Nanobody substitutions against glutathione S-transferase

Target, glutathione S-transferase: MHTLFYSPAACSLAPHIVLEEIGKPFGLELVRAGVDTVKPDWFARNPKGRVPALTGVPGSIGGGPDLLTECNAIMIYLARTNPEVGLVPADPAREARMIEWMNWLAASFHAAAYASVRRPGRFLDDPALHPQLQEKGMRTVKEHCALIDRILADGRDWAVPGGYTLADPYLFTFYVFLYRFEGFDRSPYPAWTAHAAKVLERPAVRRALAQEGIAMDLPA

Starting nanobody binder, numbered sequentially along its chain: QVQLQESGGGLVQAGGSLRLSCTTSGFTYGNPVKSWFRQAPGEEREFVGAILPLGIILDYADSVKGRFTISRDNAKNTFYLQMNSLKTEDTAVYYCAKAKKDDLDTAESAMGYWGQGTQVTVSS

Computed backbone of the complex, before any changes:
């Protein structure tokens, strides 16, 4: 049985949804962002000091024993060990498009743009410099939101046309991230909002949100 | 400029109910923890409960668990403290607060923005 270390409405939501889509028993353990993640006992378990982390995967390359880290690695592992759920396309081209989404979201959106706004101390030690970084970062976040919306507006059924894949709960997780900006206007992104609403209709998604205590207020 | 304003305080009989509101203003690059604190006459300010931006994980002081509920209305930039089964011991000035950092720290020292407070008086 795997245990997922998570923080509410963090990137750990994506593998949390994947665990619910699989429907097998799993554990959840709260590791509070900015509180628990900065303590020595968490670093002793996960030297990267972050969530998500998944127990029961041997061959650690730098985490604690049997911890698998990195959101996309966790999701791919879970999908590959439960292929009957069909979260990874069998077609290599569709799989490549899934991975293209996932890599871009992790590297460009999350680690570069989103983190420069939400975690400016990862980039600059001097708090006096943070407002300038955050202003630039927010412009980049909005550019990425617009790109996602444009892609999703072409009549496709899911992020990768032809079926629900790992890209969909991951995109949904980034839509949830928009709520982490107080007062953020989501009205420019109607195709992304429609995709998020469609993902939200899935029972597995609703269960994961309930377990994290998340209540979504989608625009009317 | 981040501002918080409480409303809804007043006089209520023991066993009654009251709902406090905290309206926030201003765009920020985060959405930190929002909390309720209270201070009875002659006492230190104490934690009541906290809510995260998406309604996530309400942490409550033991003395109010099961009686008080925090909720929010993002469209109105408002969060609430619903107080049920009120006791005379709940008499205090109630403050809403917002954390300075966008993390899950609910300690009083982690709060960077405070309302002016609203009086709640519970009569026997």
């Amino acid at each position: 049985m795997h245990t997922l270390f998570y923080s509410p409405a963090a990137c750990s939501l994506a593998p949390h949804i994947v665990l619910e889509e699989i429907g097998k028993p799993f554990g959840l353990e709260l590791v509070r962002a900015g509180v628990d993640t900065v303590k020595p006992d968490w670093f002793a378990r996960n030297p990267k000091g972050r969530v998500p982390a998944l127990t029961g995967v041997p061959g650690s390359i730098g985490g604690g024993p049997d911890l698998l880290t990195e959101c996309n690695a966790i999701m791919i592992y879970l999908a590959r060990t439960n292929p009957e759920v069909g979260l990874v396309p069998a077609d290599p081209a569709r799989e490549a498009r899934m991975i293209e989404w996932m890599n871009w979201l992790a590297a460009s959106f999350h680690a570069a743009a989103y983190a420069s706004v939400r975690r400016p101390g990862r980039f600059l030690d001097d708090p006096a410099l943070h407002p300038q970084l955050q202003e630039k970062g927010m412009r980049t976040v909005k550019e990425h939101c617009a790109l996602i919306d444009r892609i999703l507006a072409d009549g496709r059924d899911w992020a990768v046309p032809g079926g629900y894949t790992l890209a969909d709960p991951y995109l949904f997780t980034f839509y949830v991230f928009l709520y982490r900006f107080e007062g953020f206007d989501r009205s420019p992104y109607p195709a992304w909002t429609a995709h998020a609403a469609k993902v939200l209709e899935r029972p597995a998604v609703r269960r994961a949100l309930a377990q994290e205590g998340i209540a979504m207020d989608l625009p009317a | 400029q981040v501002q918080l304003q409480e409303s809804g305080g007043g006089l209520v009989q023991a066993g009654g109910s009251l709902r406090l509101s905290c309206t926030t203003s201003g765009f920020t690059y985060g959405n930190p923890v929002k909390s309720w604190f209270r201070q009875a006459p002659g006492e230190e300010r104490e934690f009541v409960g906290a809510i995260l931006p998406l309604g996530i994980i309400l942490d409550y002081a033991d003395s109010v668990k099961g009686r008080f509920t925090i909720s929010r209305d993002n469209a109105k930039n408002t969060f609430y403290l619903q107080m049920n089964s009120l006791k005379t011991e709940d008499t205090a000035v109630y403050y809403c607060a917002k954390a300075k950092k966008d993390d899950l720290d609910t300690a009083e020292s982690a709060m960077g923005y405070w309302g002016q407070g609203t009086q709640v008086t519970v009569s026997s």

All structures and binding outcomes here are computed predictions, with no experimental measurements behind them.

What happens when binder Asp103, in CDR3, changes to Gln?

Prediction: The candidate ranks about the same, and the starting design remains the running best. Both side chains rest against target Gly34, which suggests that this contact does not need a negative charge.

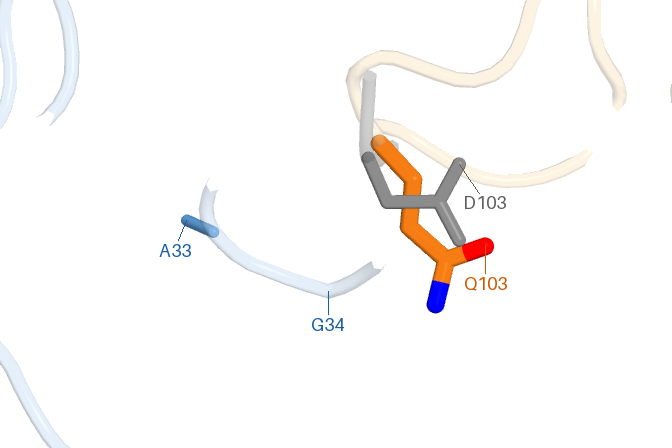
Binder Asp103 to Gln, with the old side chain in gray, the new one in orange, and target Ala33 and Gly34 in blue. These views use one predicted model apiece and draw its polar contacts as dashes; some don't hold up in repeat predictions, and the text doesn't count them.

How does Leu54 to Tyr, in the binder's CDR2, fare?

Prediction: It ranks far worse and is dropped. Leu54 nestles against target Tyr179, Ile214 and Met216, while its backbone hydrogen-bonds to that of target Ala215. The tyrosine candidate cannot be placed reliably on the target, so its contacts are unknown. A longer, rigid ring with a polar tip may not fit this largely hydrophobic site.

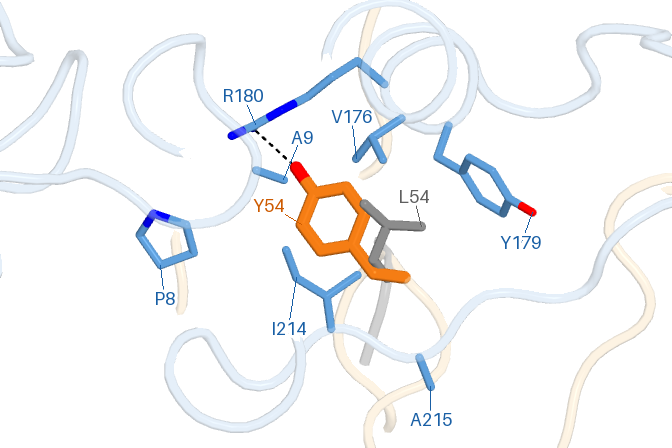
Binder Leu54 to Tyr, with target residues including Tyr179, Ile214 and Ala215.

What does Lys98 to Asn do in the binder's CDR3?

Prediction: The modelled interaction gets stronger, and this candidate becomes the running best. Lys98 forms a salt bridge with target Glu182, whereas Asn98 has no consistent partner on the target. The contacts do not explain why giving up a charge pair helps.

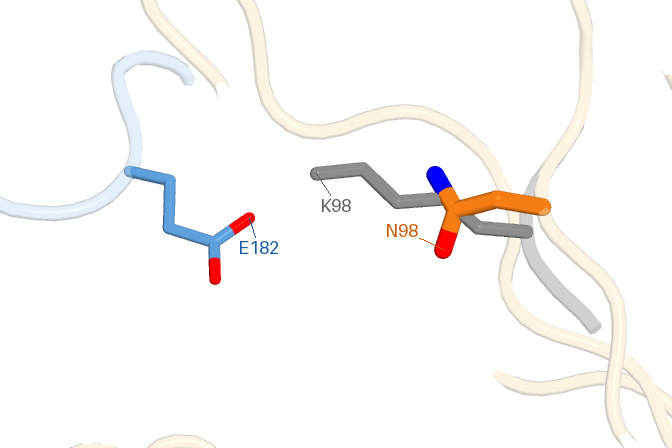
Binder Lys98 to Asn, shown with target Glu182.

With Asn98 in place, what follows from binder Leu104 to Trp in CDR3?

Prediction: The ranking hardly moves, so leucine stays. Leu104 lies against target Arg32 and shares a backbone hydrogen bond with target Ala33. Tryptophan spreads across target Pro8, Arg32 and Val35 but lacks that bond. Elsewhere, binder Asn74 reaches target Met216, while binder Gly30 loses its bond to target Glu182 and binder Asp102 loses packing and a backbone bond with target Arg118. The gains and losses may cancel.

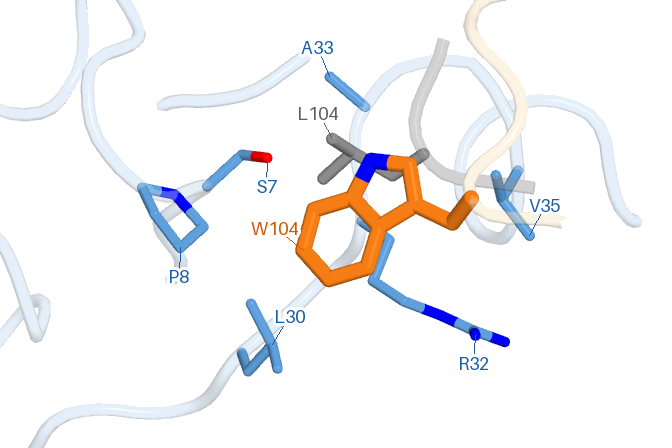
Binder Leu104 to Trp, with target residues including Pro8, Arg32, Ala33 and Val35.

What if the binder takes both Leu52 to Glu in CDR2 and Asp105 to Asn in CDR3?

Prediction: The pair comes out behind and is not kept. Leu52 only grazes target Pro8 and Arg180, whereas Glu52 forms a salt bridge with Arg180. Asn105 retains little of the aspartate's contact with target Val35. Binder Leu54 gains packing, but binder Asp102 loses its own bridge to Arg180, and binder Gly30 and Asn31 lose hydrogen bonds to target Glu182 and Tyr179, respectively. This candidate cannot separate the effects of the two substitutions.

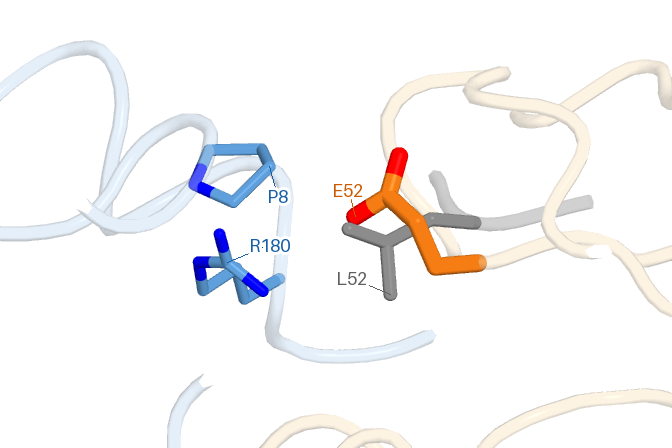
Binder Leu52 to Glu, beside target Pro8 and Arg180.

How does the binder respond to Phe27 to Arg in CDR1?

Prediction: It is predicted to bind worse, so phenylalanine stays. Neither side chain holds a steady contact with the target in this comparison. However, backbone hydrogen bonds disappear between binder Gly30 and target Glu182, and between binder Leu104 and target Ala33. The effect may be indirect, perhaps through the shape of CDR1.

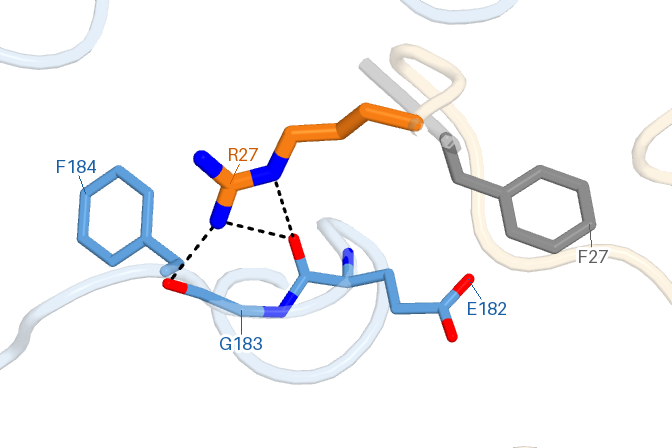
Binder Phe27 to Arg, with target Glu182, Gly183 and Phe184.

Where does Gly55 to Asn, in the binder's CDR2, leave the design?

Prediction: This candidate ranks better and takes over as the running best. Both residues merely skim target Gly213 and Ala215. Elsewhere, binder Gly30 and Asn31 give up contacts with target Glu182, and binder Asp102 loses a backbone hydrogen bond to target Arg118. None of this accounts for the gain, though replacing a flexible glycine might steady the loop.

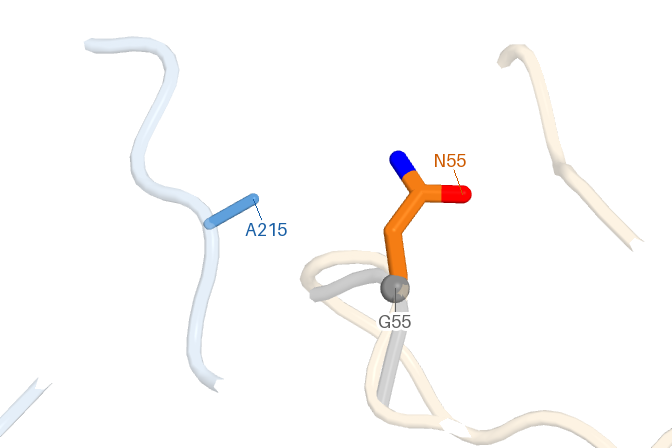
Binder Gly55 to Asn, next to target Ala215.

What comes of combining Pro53 to Met and Asn55 to Phe in the binder's CDR2?

Prediction: The modelled interaction gets much weaker, and both substitutions are discarded. Met53 presses against target Tyr179 and Arg180, which proline only brushes. Phe55 stays at the fringe, lightly touching target Gly213, Ala215 and Asp217. Binder Leu54 loses contact with target Met216, and binder Leu104 loses its backbone bond to target Ala33. Added bulk on either side of Leu54 may unseat it, but neither substitution can be blamed alone.

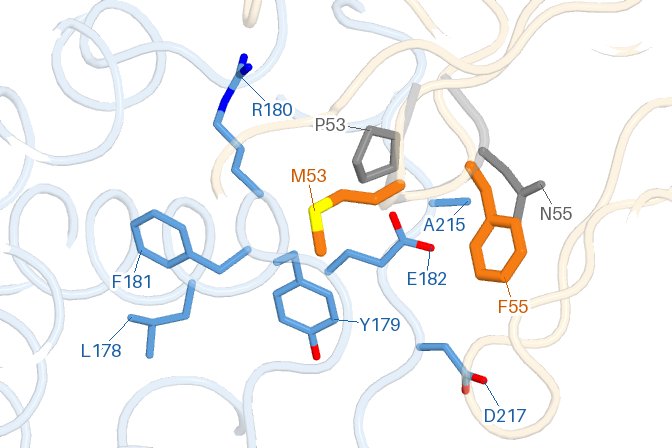
Binder Pro53 to Met and Asn55 to Phe, with target residues including Tyr179, Arg180, Ala215 and Asp217.

And what of binder Pro53 to Val in CDR2, together with Asp103 to Ser in CDR3?

Prediction: The candidate comes out ahead, and both substitutions join the running best. Val53 turns proline's faint contact with target Arg180 into closer packing, while Ser103 sits against target Gly34 as aspartate does. Binder Asp102 also gains a salt bridge with target Arg119. A compact hydrophobic group may suit the carbon stretch of the Arg180 side chain, although this pair alone cannot show which substitution helps.

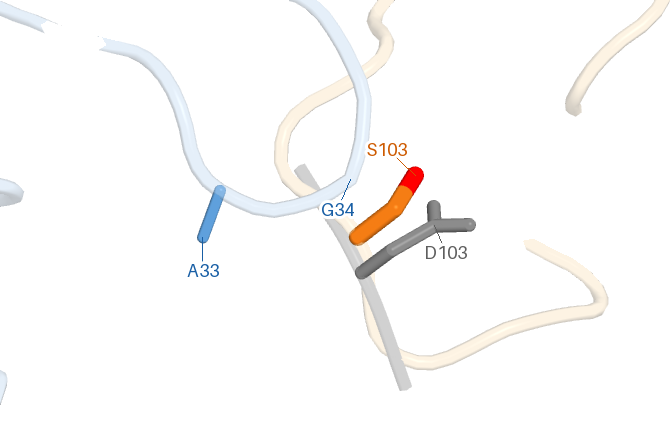
Binder Asp103 to Ser, beside target Ala33 and Gly34.

What is the effect of Ile56 to Phe in the binder's CDR2?

Prediction: The design ranks worse, and isoleucine is retained. Ile56 contacts target Pro8 and Ile214. Phenylalanine keeps both and extends to target Glu212 and Gly213, so touching more of the target is no guarantee of improvement. The acidic side chain and polar backbone there may be poor partners for a hydrophobic ring.

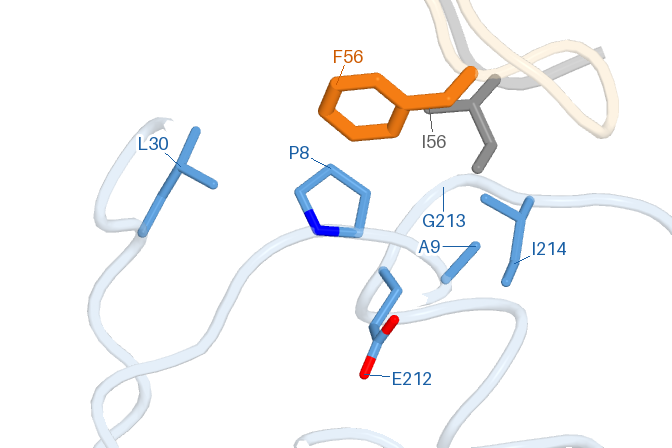
Binder Ile56 to Phe, with target residues including Pro8, Glu212, Gly213 and Ile214.

How does binder Leu54 to Val, in CDR2, compare with the running best?

Prediction: Binding is predicted to be worse, so leucine stays. Valine preserves the contacts with target Tyr179 and Ile214 and the backbone bond to target Ala215, but no longer reaches target Met216. Taken with the tyrosine result, this suggests a site that is selective about size and shape, with valine too short and tyrosine too bulky or polar.

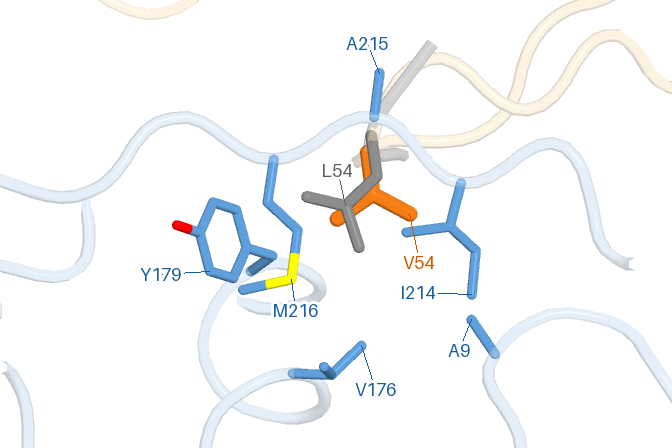
Binder Leu54 to Val, with target residues including Tyr179, Ile214 and Met216.

What happens with binder Ser103 to Asp, which restores the original CDR3 residue?

Prediction: The result is essentially a tie, and the running best keeps serine. Either residue lies against target Gly34. At target Glu182, binder Gly30 regains a hydrogen bond as binder Thr24 loses one, and binder Asp102 loses its bridge to target Arg119. Since this reversal makes so little difference, Val53 probably supplies most of the earlier paired gain.

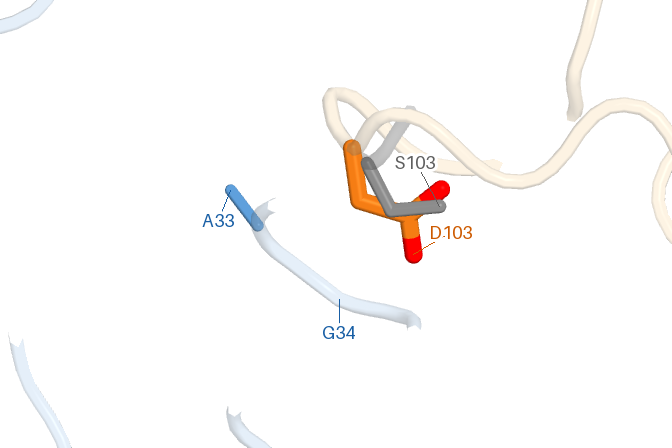
Binder Ser103 to Asp, shown with target Ala33 and Gly34.

How does Asn31 to Trp, in the binder's CDR1, turn out?

Prediction: It ranks about level with the running best and is not adopted. Asn31 hydrogen-bonds to the backbones of target Tyr179 and Arg180 and fits against target Arg180 and Glu182. Trp31 makes only a glancing contact with target Gln134. The contacts leave unexplained how so much can be lost without a penalty.

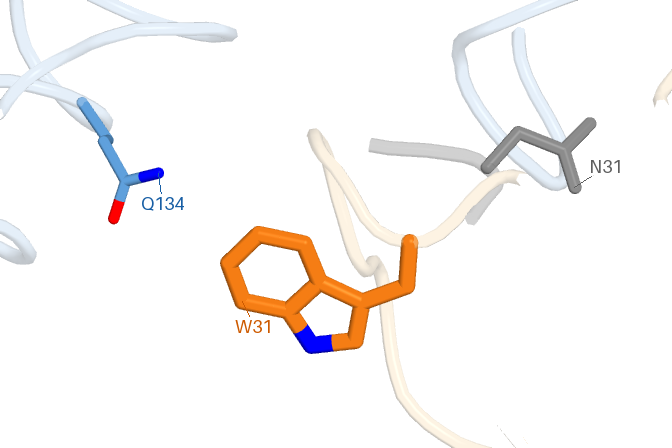
Binder Asn31 to Trp near target Gln134, with the old binder laid onto the new pose.

What does Asp105 to Tyr bring to the binder's CDR3?

Prediction: The modelled interaction gets weaker, and aspartate remains. Both residues contact target Val35, but with tyrosine the neighboring binder Leu104 loses its packing against target Arg32 and its backbone bond to target Ala33. New contacts from binder Gly30 to target Arg118, and from binder Pro32 to target Arg118 and Arg180, apparently fail to compensate. The ring may displace this stretch of CDR3.

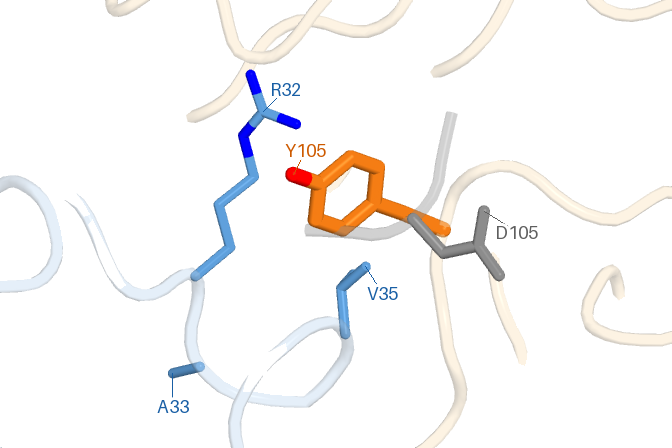
Binder Asp105 to Tyr, with target Arg32, Ala33 and Val35.

What if binder Tyr29 to Ile in CDR1 accompanies Leu104 to Val in CDR3?

Prediction: This candidate falls far behind and is set aside. Tyr29 lies across target Val117, Gln134, Glu135 and Met138, while isoleucine reaches only Val117 and Gln134. Val104 keeps the leucine's contact with target Arg32 but loses target Pro8 and the backbone bond to target Ala33. Binder Val53 gains contact with target Tyr179. Both smaller side chains cover less of the target, a plausible cause of the drop, though their separate shares are unknown.

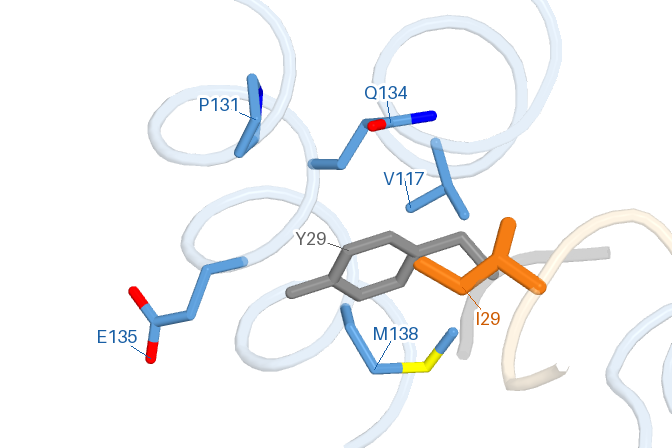
Binder Tyr29 to Ile, with target residues including Val117, Gln134, Glu135 and Met138.

How does the design fare with binder Asp105 to Trp in CDR3?

Prediction: It is predicted to bind far worse, leaving the running best unchanged. Tryptophan keeps the contact with target Val35 and adds target Arg32, while binder Leu104 again loses its hold on target Arg32 and Ala33. Binder Pro32 and Val53 pick up contacts with target Arg180 and Tyr179, respectively. As with tyrosine, a large ring seems to make room for itself at its neighbor's expense.

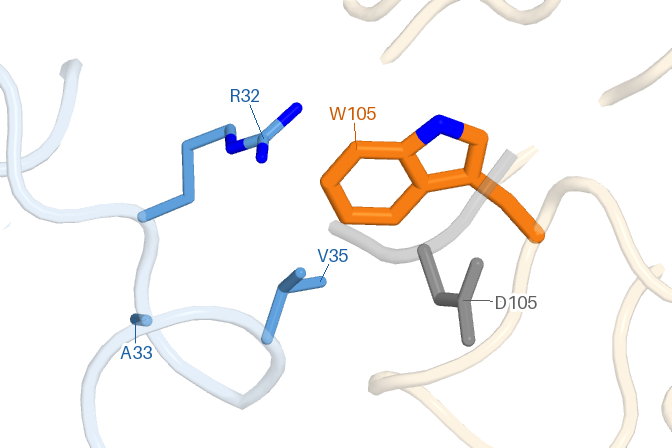
Binder Asp105 to Trp, beside target Arg32, Ala33 and Val35.

What does binder Leu52 to Glu, in CDR2, do on its own?

Prediction: The candidate ranks worse and is not carried forward. Glutamate again replaces light contacts with target Pro8 and Arg180 by a salt bridge to Arg180. Binder Phe27 gains contact with target Met138, while binder Asp105 loses target Val35. The bridge may not repay the cost of stripping water from the new charge.

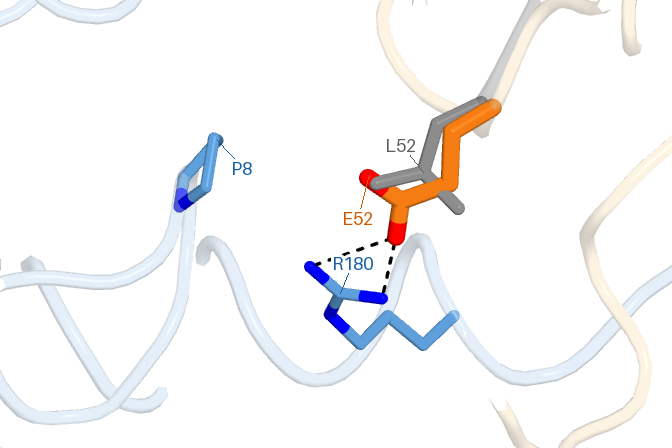
Binder Leu52 to Glu, shown with target Pro8 and Arg180.

The overall best design carries Pro53 to Val, Gly55 to Asn, Lys98 to Asn and Asp103 to Ser. It ranks far better than the start, and its interface is predicted with confidence.

Its sequence is: QVQLQESGGGLVQAGGSLRLSCTTSGFTYGNPVKSWFRQAPGEEREFVGAILVLNIILDYADSVKGRFTISRDNAKNTFYLQMNSLKTEDTAVYYCANAKKDSLDTAESAMGYWGQGTQVTVSS

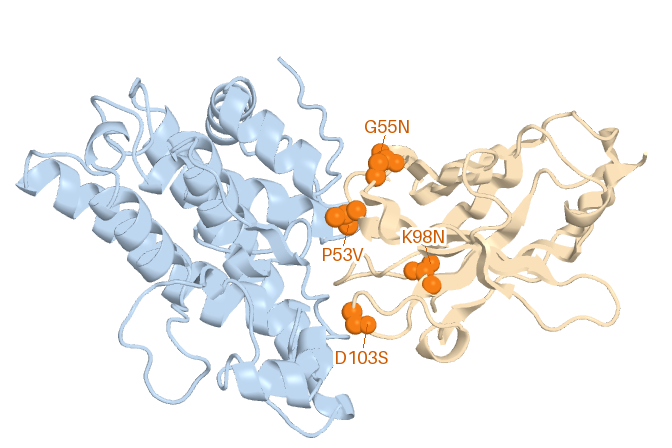
The whole final complex, with the target in pale blue, the binder in pale orange and the side chains that differ from the start as orange spheres.

What does this target want from a binder?

The predictions favor modestly sized hydrophobic side chains in CDR2: binder Val53 against target Arg180, binder Leu54 among target Tyr179, Ile214 and Met216, and binder Ile56 against target Pro8 and Ile214. Asparagine is favored over the starting residues at binder positions 55 and 98, for reasons the contacts do not reveal.

Around that core, binder Tyr29 covers the helical surface at target Val117 and Met138, and binder Leu104 holds target Arg32 and Ala33, though the evidence against shrinking them comes from a joint substitution. Binder Asp102 pairs with target Arg118 and Arg119, and binder Lys34 and Thr24 engage target Glu182; these polar contacts are not tested directly. Binder position 103 accepts Asp, Gln or Ser, and tryptophan at 31 or 104 brings no clear change.

The predictions disfavor Tyr or Val at binder position 54, Phe at 56, large aromatics at 105, Glu at 52, Arg at 27, and Met53 combined with Phe55. Overall, they favor preserving a close fit over adding bulk or another salt bridge.